The starting design is a helical minibinder of 73 residues, set against a DUF7674 domain-containing protein from Pseudomonadota.

Target: METSCREFIDVLIQHSSRMRAVYHETVDYWSPDAPPATTLFAELGDKIAEDSGAEKNGINSEVFRLIEAAMTSGNDKLVTAVATGLIEAIAARISEDEQMRQRILPRLGEQSRKHLDAWLAG

Starting design: NEEIKKALLEILKKFIEEKPQFKERYEVKFKEYENKEDAIKEQIAFLLIVLTRHKGMEKLLEELIEVIKKWIS

The two are predicted to dock like this:
């Protein structure tokens, strides 16, 4: 996995026990092989949507701040991994659940929201 | 393995013809894996995720499944 992507995930799981649990579950499932990078980012995005859509304060707001920091980082490989793996997982989930959409949209930063809106329009 | 990589790229191109707004981001992602040890695994995982998330991609998903069958046979 690309170094900046690995560093992003390391920081993310330090700030969220729920993200850490999903990380370890995904790694364990694929063991002894590494999980595909897009698969790991997708599992993280799916969990964010599931937990944040089910509860008003599900996932820690620091997780959303870290996602937006990645999207504004200027690191093309990191931005692409977060956008295509993680944000599109959120977009797909909220495309079928209006209540989840209403709970999640206000928590997304500007660049995250921009990519999500573009995916929903296509 | 080159035959498999060609087939995966062709599936991506067909997706982009239908949804051209994803061209830039998805082509960058595909190219990122091109020279990596496990490029085929990464490209298959990417396409599986993309084709299952987007509605109306059943024919392309069937094409991907046939490529996967060839790869693991």

The binder's second helix lies along target K77, T80 and T84. Its third helix covers target P36 to T39 and reaches E88 to A92, while loop residues meet target W119 and the terminal G122. All structures and binding effects here are model predictions, not experimental findings. Changes always refer to binder residues.

## Design 1

R25->I replaces an arginine that forms a salt bridge with target D76, hydrogen-bonds to T80 and rests on T80 and T84. The predicted consequence for complex formation is a gain, making this the current lead. I25 only packs against target T84, so a compact nonpolar group may suit this spot better than a long, charged one.

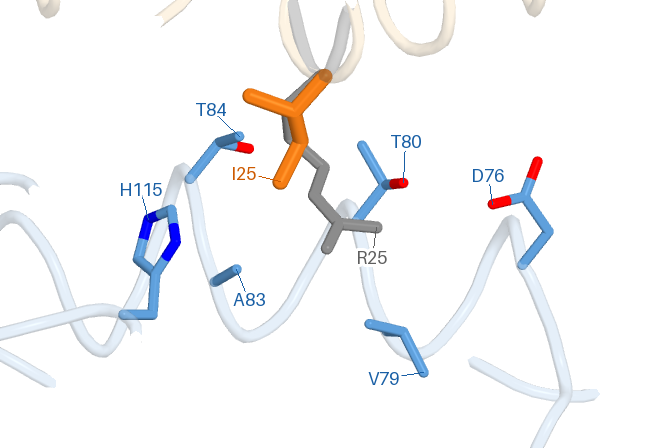
R25->I near target D76, T80 and T84, with the old side chain gray, the new one orange and target residues blue. The close-ups each come from a single predicted structure, whose polar contacts are dashed; only those that persist from model to model count as bonds in the text.

## Design 2

F22->M + E42->K + F46->K alters the binder's contacts with target W119, P36/A37 and T38/T84, respectively. In the model, this greatly weakens binding, and the lead stands. No reliable pose emerges. Removing two aromatic rings and reversing a charge could each contribute.

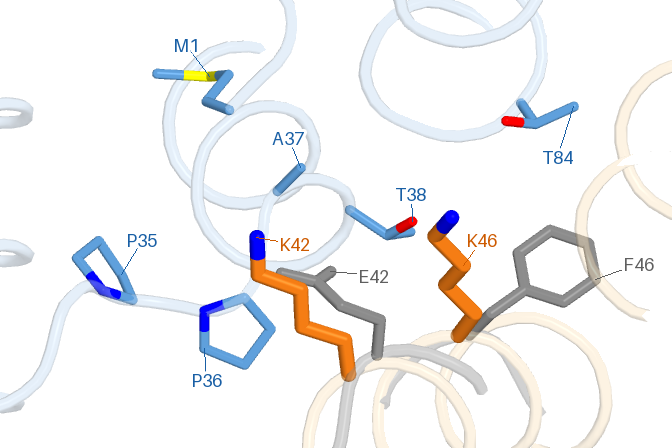
E42->K + F46->K overlaid on the lead's pose, near target P36, A37, T38 and T84.

## Design 3

I25->T + F46->K replaces two nonpolar residues touching target T84, with F46 also touching T38. The variant is expected to lose much affinity and is dropped. Again the model cannot place the binder with confidence, perhaps because polar groups cover these threonines' methyl groups poorly.

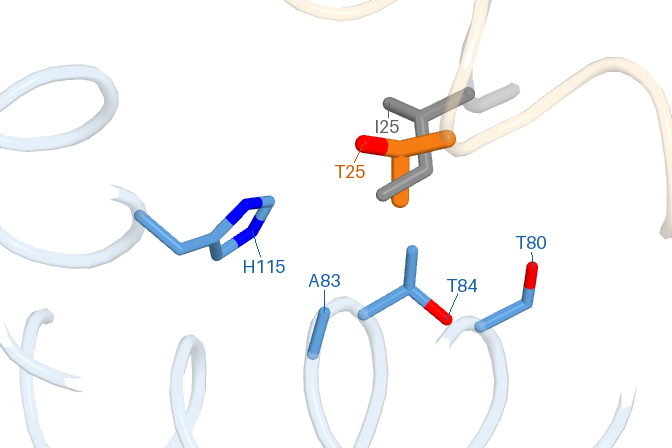
I25->T beside target T80, A83, T84 and H115.

## Design 4

V28->T + I72->N changes a residue that grazes target T80 and another with no regular target contact. The pair seems favorable to predicted binding and becomes the current lead. T28 still only grazes the target and N72 stays clear, so the contacts do not explain the gain.

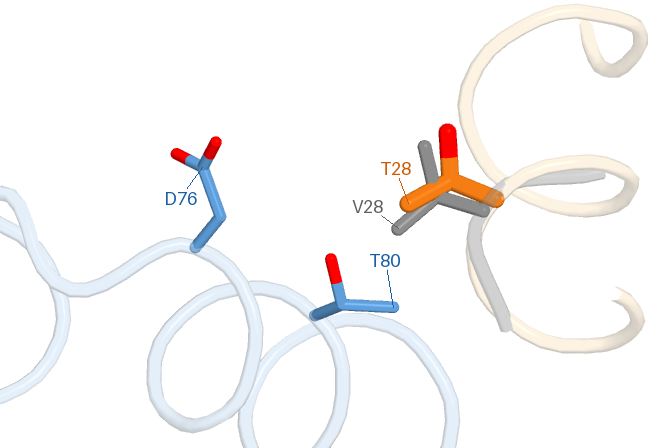
V28->T near target D76 and T80.

## Design 5

I25->F + I65->K changes the isoleucine now resting on target T84 and H115, plus one off the interface. The computed consequence is a large loss, and both are rejected. F25 adds target V79, T80 and A83 to its contacts, while binder E32 leaves target K77. The ring may shift the helix, or K65 may disturb the binder's fold. More contacts need not mean a better design.

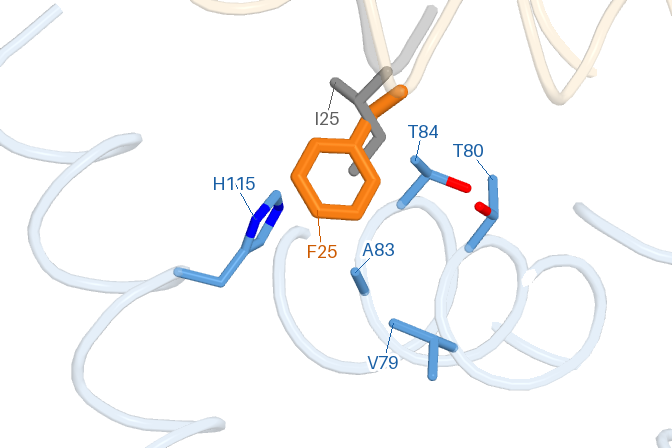
I25->F among target V79, T80, A83, T84 and H115.

## Design 6

K19->H + E32->D replaces a lysine hydrogen-bonded to the backbone of target G122 and shortens a glutamate lying against target K77. This is modelled to weaken binding sharply, so the lead stays. D32 keeps its contact, and binder K29 gains hydrogen bonds to target T38 and T84. H19, however, only brushes G122, suggesting that lysine's reach or charge matters.

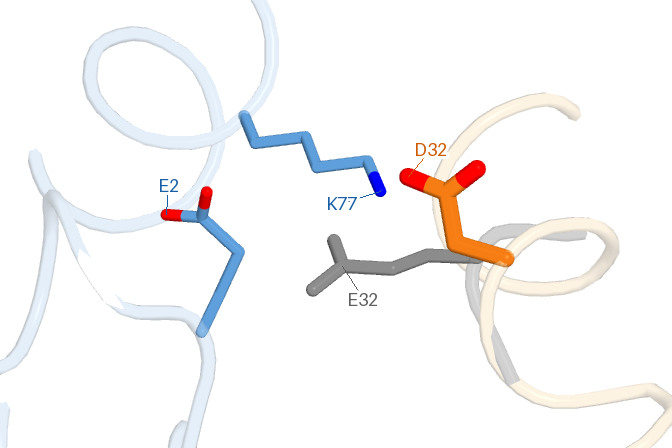
E32->D near target E2 and K77.

## Design 7

E10->N changes a first-helix residue with no lasting target contact. The variant is predicted to keep about the lead's affinity and is not adopted. N10 also stays clear, which probably explains the indifference.

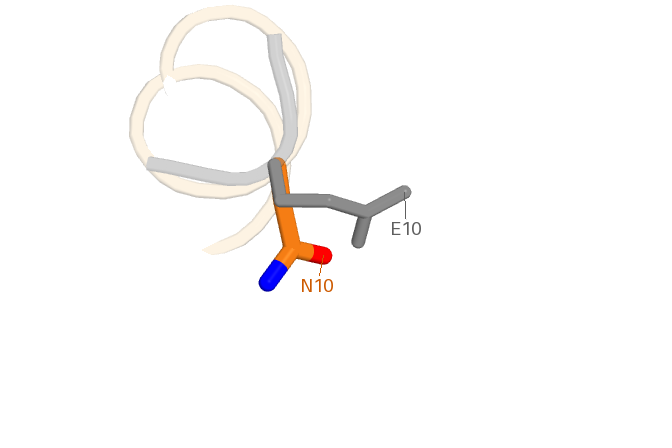
E10->N, with no target residue close enough to draw.

## Design 8

Q21->E + E42->R + F46->Y changes a loop residue skimming target G122 and the two residues over target P36/A37 and T38/T84. The set appears strongly unfavorable to predicted binding and is discarded. No dependable pose results. Position 42 again turns positive and position 46 gains a polar group, but their effects cannot be separated.

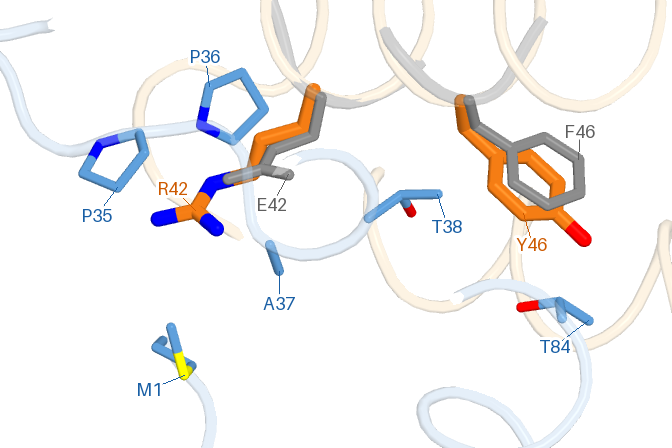
E42->R + F46->Y overlaid on the lead's pose, near target P36, A37, T38 and T84.

## Design 9

F46->L + K55->Y replaces the ring on target T38 and T84 and a loop lysine paired with target E96. The predicted result is a large loss, leaving the lead in place. The binder has no well-defined pose. Leucine may underfill the ring's space, though the lost salt bridge could also be responsible.

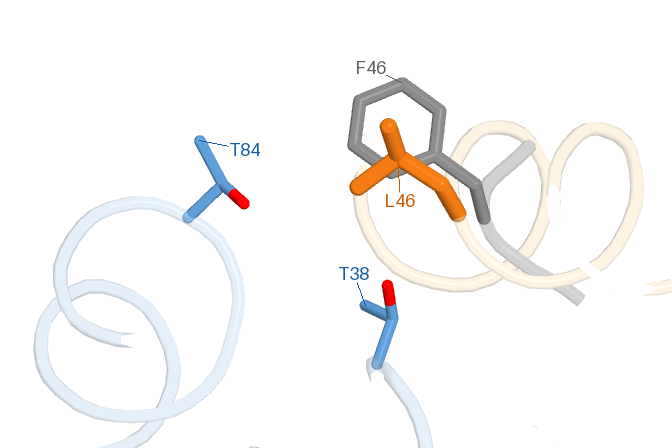
F46->L beside target T38 and T84.

## Design 10

E32->R reverses the charge lying against target K77. It weakens modelled binding and is not kept. R32 forms a salt bridge with target D76 and bonds to the K77 backbone, and binder K29 bonds to target T38 and T84. Yet binder F46 loses target T84, so the new polar contacts may come at the expense of packing.

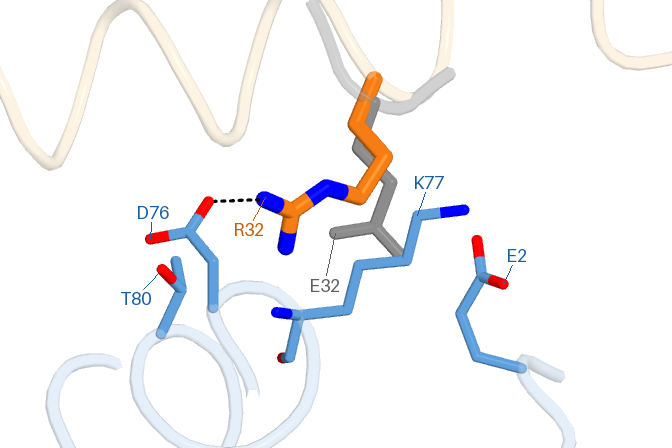
E32->R near target D76, K77 and T80.

## Design 11

T28->V + L64->A restores valine at a position grazing target T80 and trims a leucine off the interface. The variant is expected to gain affinity and becomes the current lead.

V28 now packs against target D76, K77 and T80. Binder Q21 bonds to the target's G122 backbone, and binder F22 adds target H115 and A118. Binder I25, Y26 and E32 lose packing on target T84, E88 and K77, respectively. Since valine made little contact here earlier, A64 or N72 may help the binder settle differently.

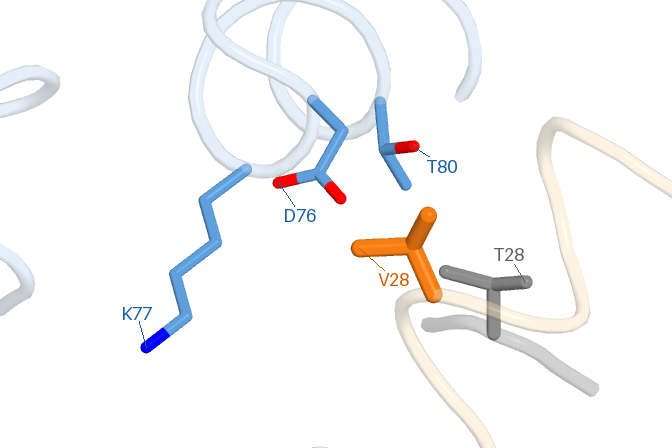
T28->V beside target D76, K77 and T80.

## Design 12

Q21->I + V28->N replaces the glutamine bonded to target G122 and the valine on target D76, K77 and T80. The pair looks very unfavorable to computed binding and is rejected. I21 only brushes target A118 and G122, and N28 loses contact. The packing lost in the previous design returns, while binder I25 loses target A83, H115 and a backbone bond to T80. The binder apparently slips toward its earlier seating.

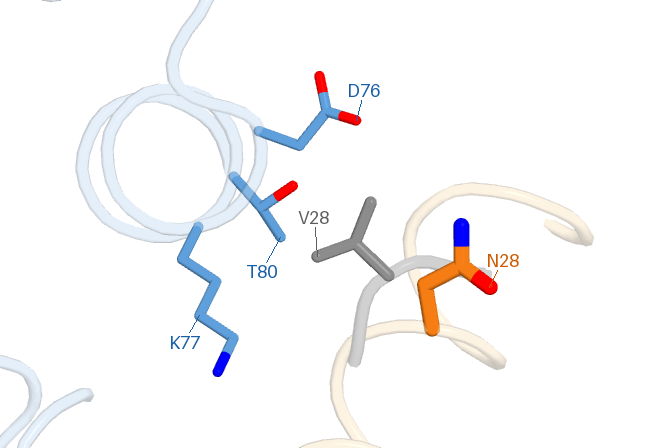
V28->N near target D76, K77 and T80.

## Design 13

F22->Q + I49->Q + R53->F changes three contacts. F22 rests on target H115, A118 and W119, and I49 on target T38 and T39. R53 bonds to the target backbone at T84, G85 and E88 and lies across E88, A89 and A92. The modelled consequence is a large loss, so the lead holds. No trustworthy pose remains, plausibly because two nonpolar contacts turn polar while a hydrogen-bond donor disappears.

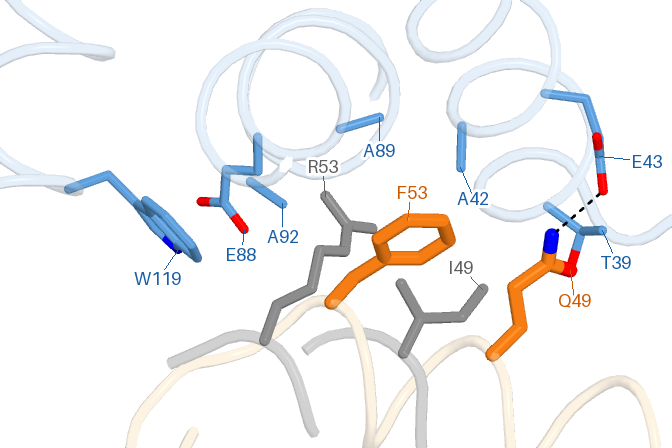
R53->F + I49->Q near target T39, A42, E88, A89 and A92.

## Design 14

K6->N changes a first-helix lysine that makes no consistent target contact. It is predicted to weaken binding and is dropped. N6 makes no contact either, so the interface offers no explanation, although asparagine is a poorer helix former.

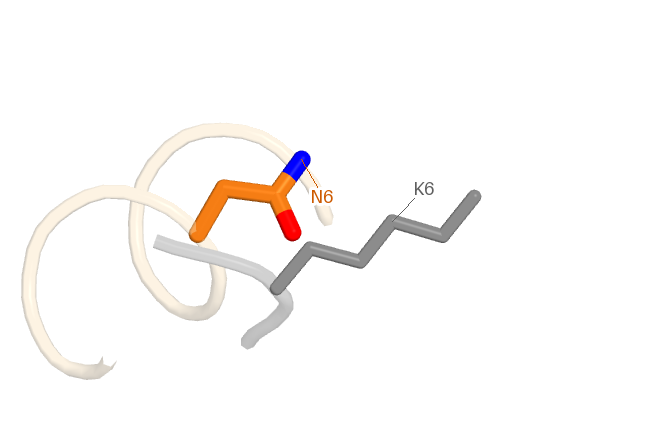
K6->N, with no target residue within drawing range.

## Design 15

A39->V + T52->S + W71->Y changes three helical residues, none in steady contact with the target. The variant is expected to gain affinity and becomes the current lead. The new residues also stay clear, but binder R53 gains a salt bridge with target D46, giving up backbone bonds to T84 and G85 and packing on E88. The benefit is probably indirect and cannot be assigned to one change.

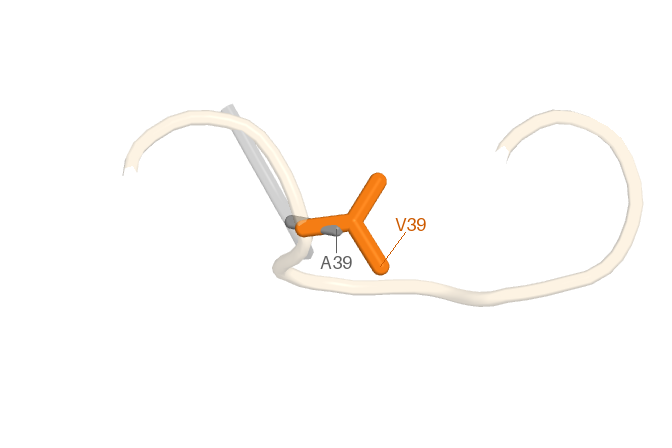
A39->V, with no target residue near enough to show.

## Design 16

K19->G removes the side chain from the loop residue bonded to target G122. It appears highly unfavorable to predicted binding, and lysine stays. The model finds no convincing pose. As with histidine earlier, the link to the target's chain end may be what is missing, and glycine could also loosen the loop.

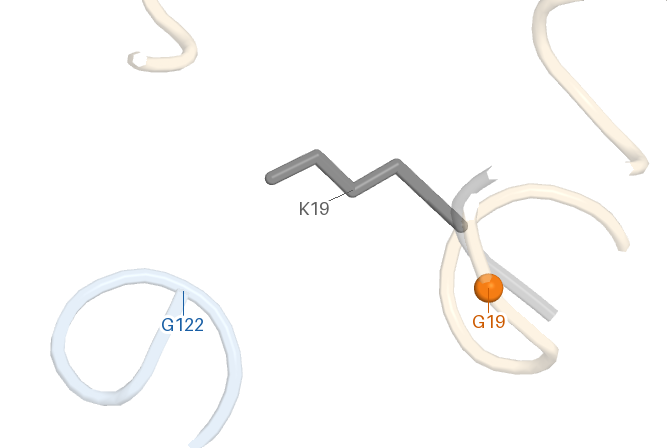
K19->G overlaid on the lead's pose, near target G122.

## Design 17

F22->V + E42->N + F46->E alters the contacts with target H115/A118/W119, P36/A37 and T38/T84, respectively. The computed effect is a large loss, and the lead remains. V22 misses target W119, and N42 loses the A37 bond. E46 bonds to the target backbone at A37 and T38 but leaves T84. Binder Q21 also loses its bond to target G122, and binder I49 leaves target T38. The new bonds apparently cannot make up for these losses.

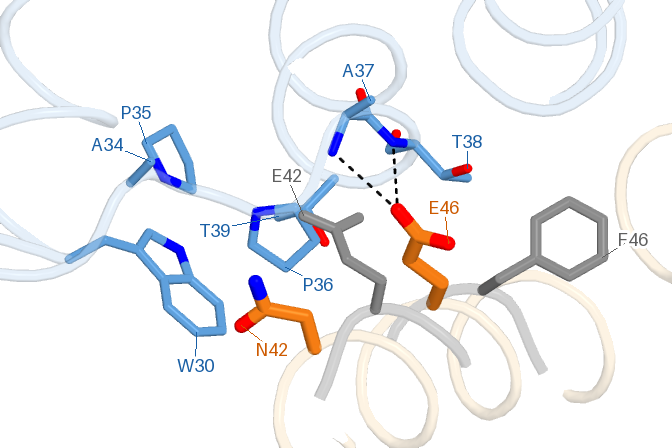
F46->E + E42->N near target P36, A37, T38 and T39.

## Design 18

E42->K alone reverses the charge of the residue that rests on target P36 and bonds to the A37 backbone. It is modelled to weaken binding drastically and is rejected. No credible pose is found. Target A37 begins a helix, where exposed backbone NH groups favor a carboxylate. That would fit the poor showing of designs with lysine, arginine or asparagine here.

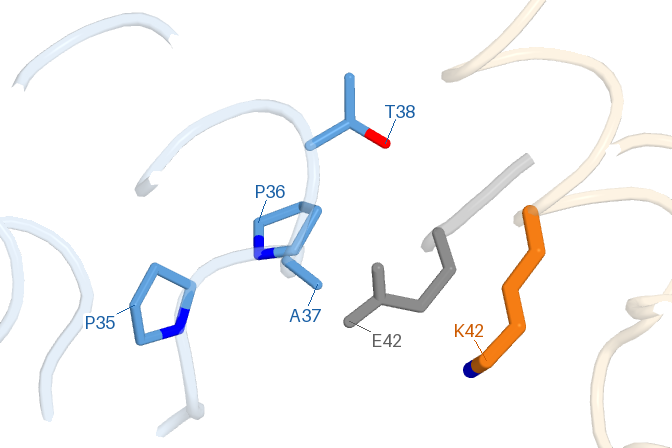
E42->K beside target P35, P36, A37 and T38.

## What the target wants

The best design overall is design 15, carrying R25->I + A39->V + T52->S + L64->A + W71->Y + I72->N. It has a confidently modelled interface and is predicted to bind far better than the start.

Final design: NEEIKKALLEILKKFIEEKPQFKEIYEVKFKEYENKEDVIKEQIAFLLIVLSRHKGMEKLLEEAIEVIKKYNS

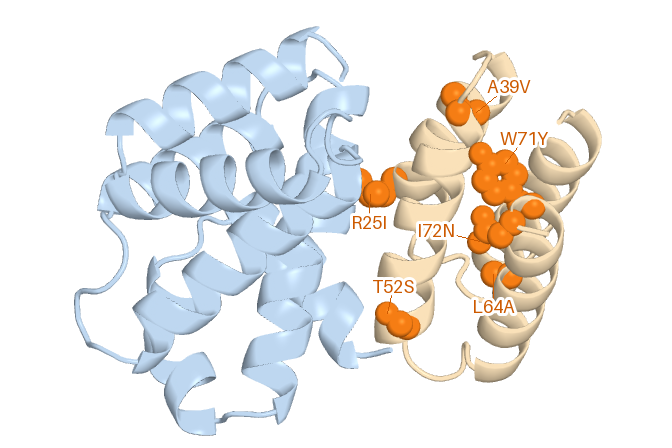
The final complex, with the target pale blue, the binder pale orange and side chains that differ from the start as orange spheres.

The predictions favor nonpolar cover for the target's threonine-rich surface: binder I25 on T80, A83 and H115, V28 on D76, K77 and T80, F46 on T38 and T84, and I49 on T38, T39 and A42. They also favor the ring of binder F22 against target H115, A118 and W119. Of these positions, only 25 was changed alone, so the other preferences are less certain.

Around this packing, the model favors specific polar partners, most clearly binder E42 at the backbone of target A37 and binder K19 at target G122. Binder Q21 also bonds to G122, binder R53 pairs with target D46, and binder Y26 and H54 bond to target E88, with H54 also holding W119.

The predictions argue against a positive charge at binder position 42, glycine at 19 and arginine at 32, and every design replacing F46 fares much worse. They give no reason to add contacts for their own sake, and they show that residues away from the interface can still matter.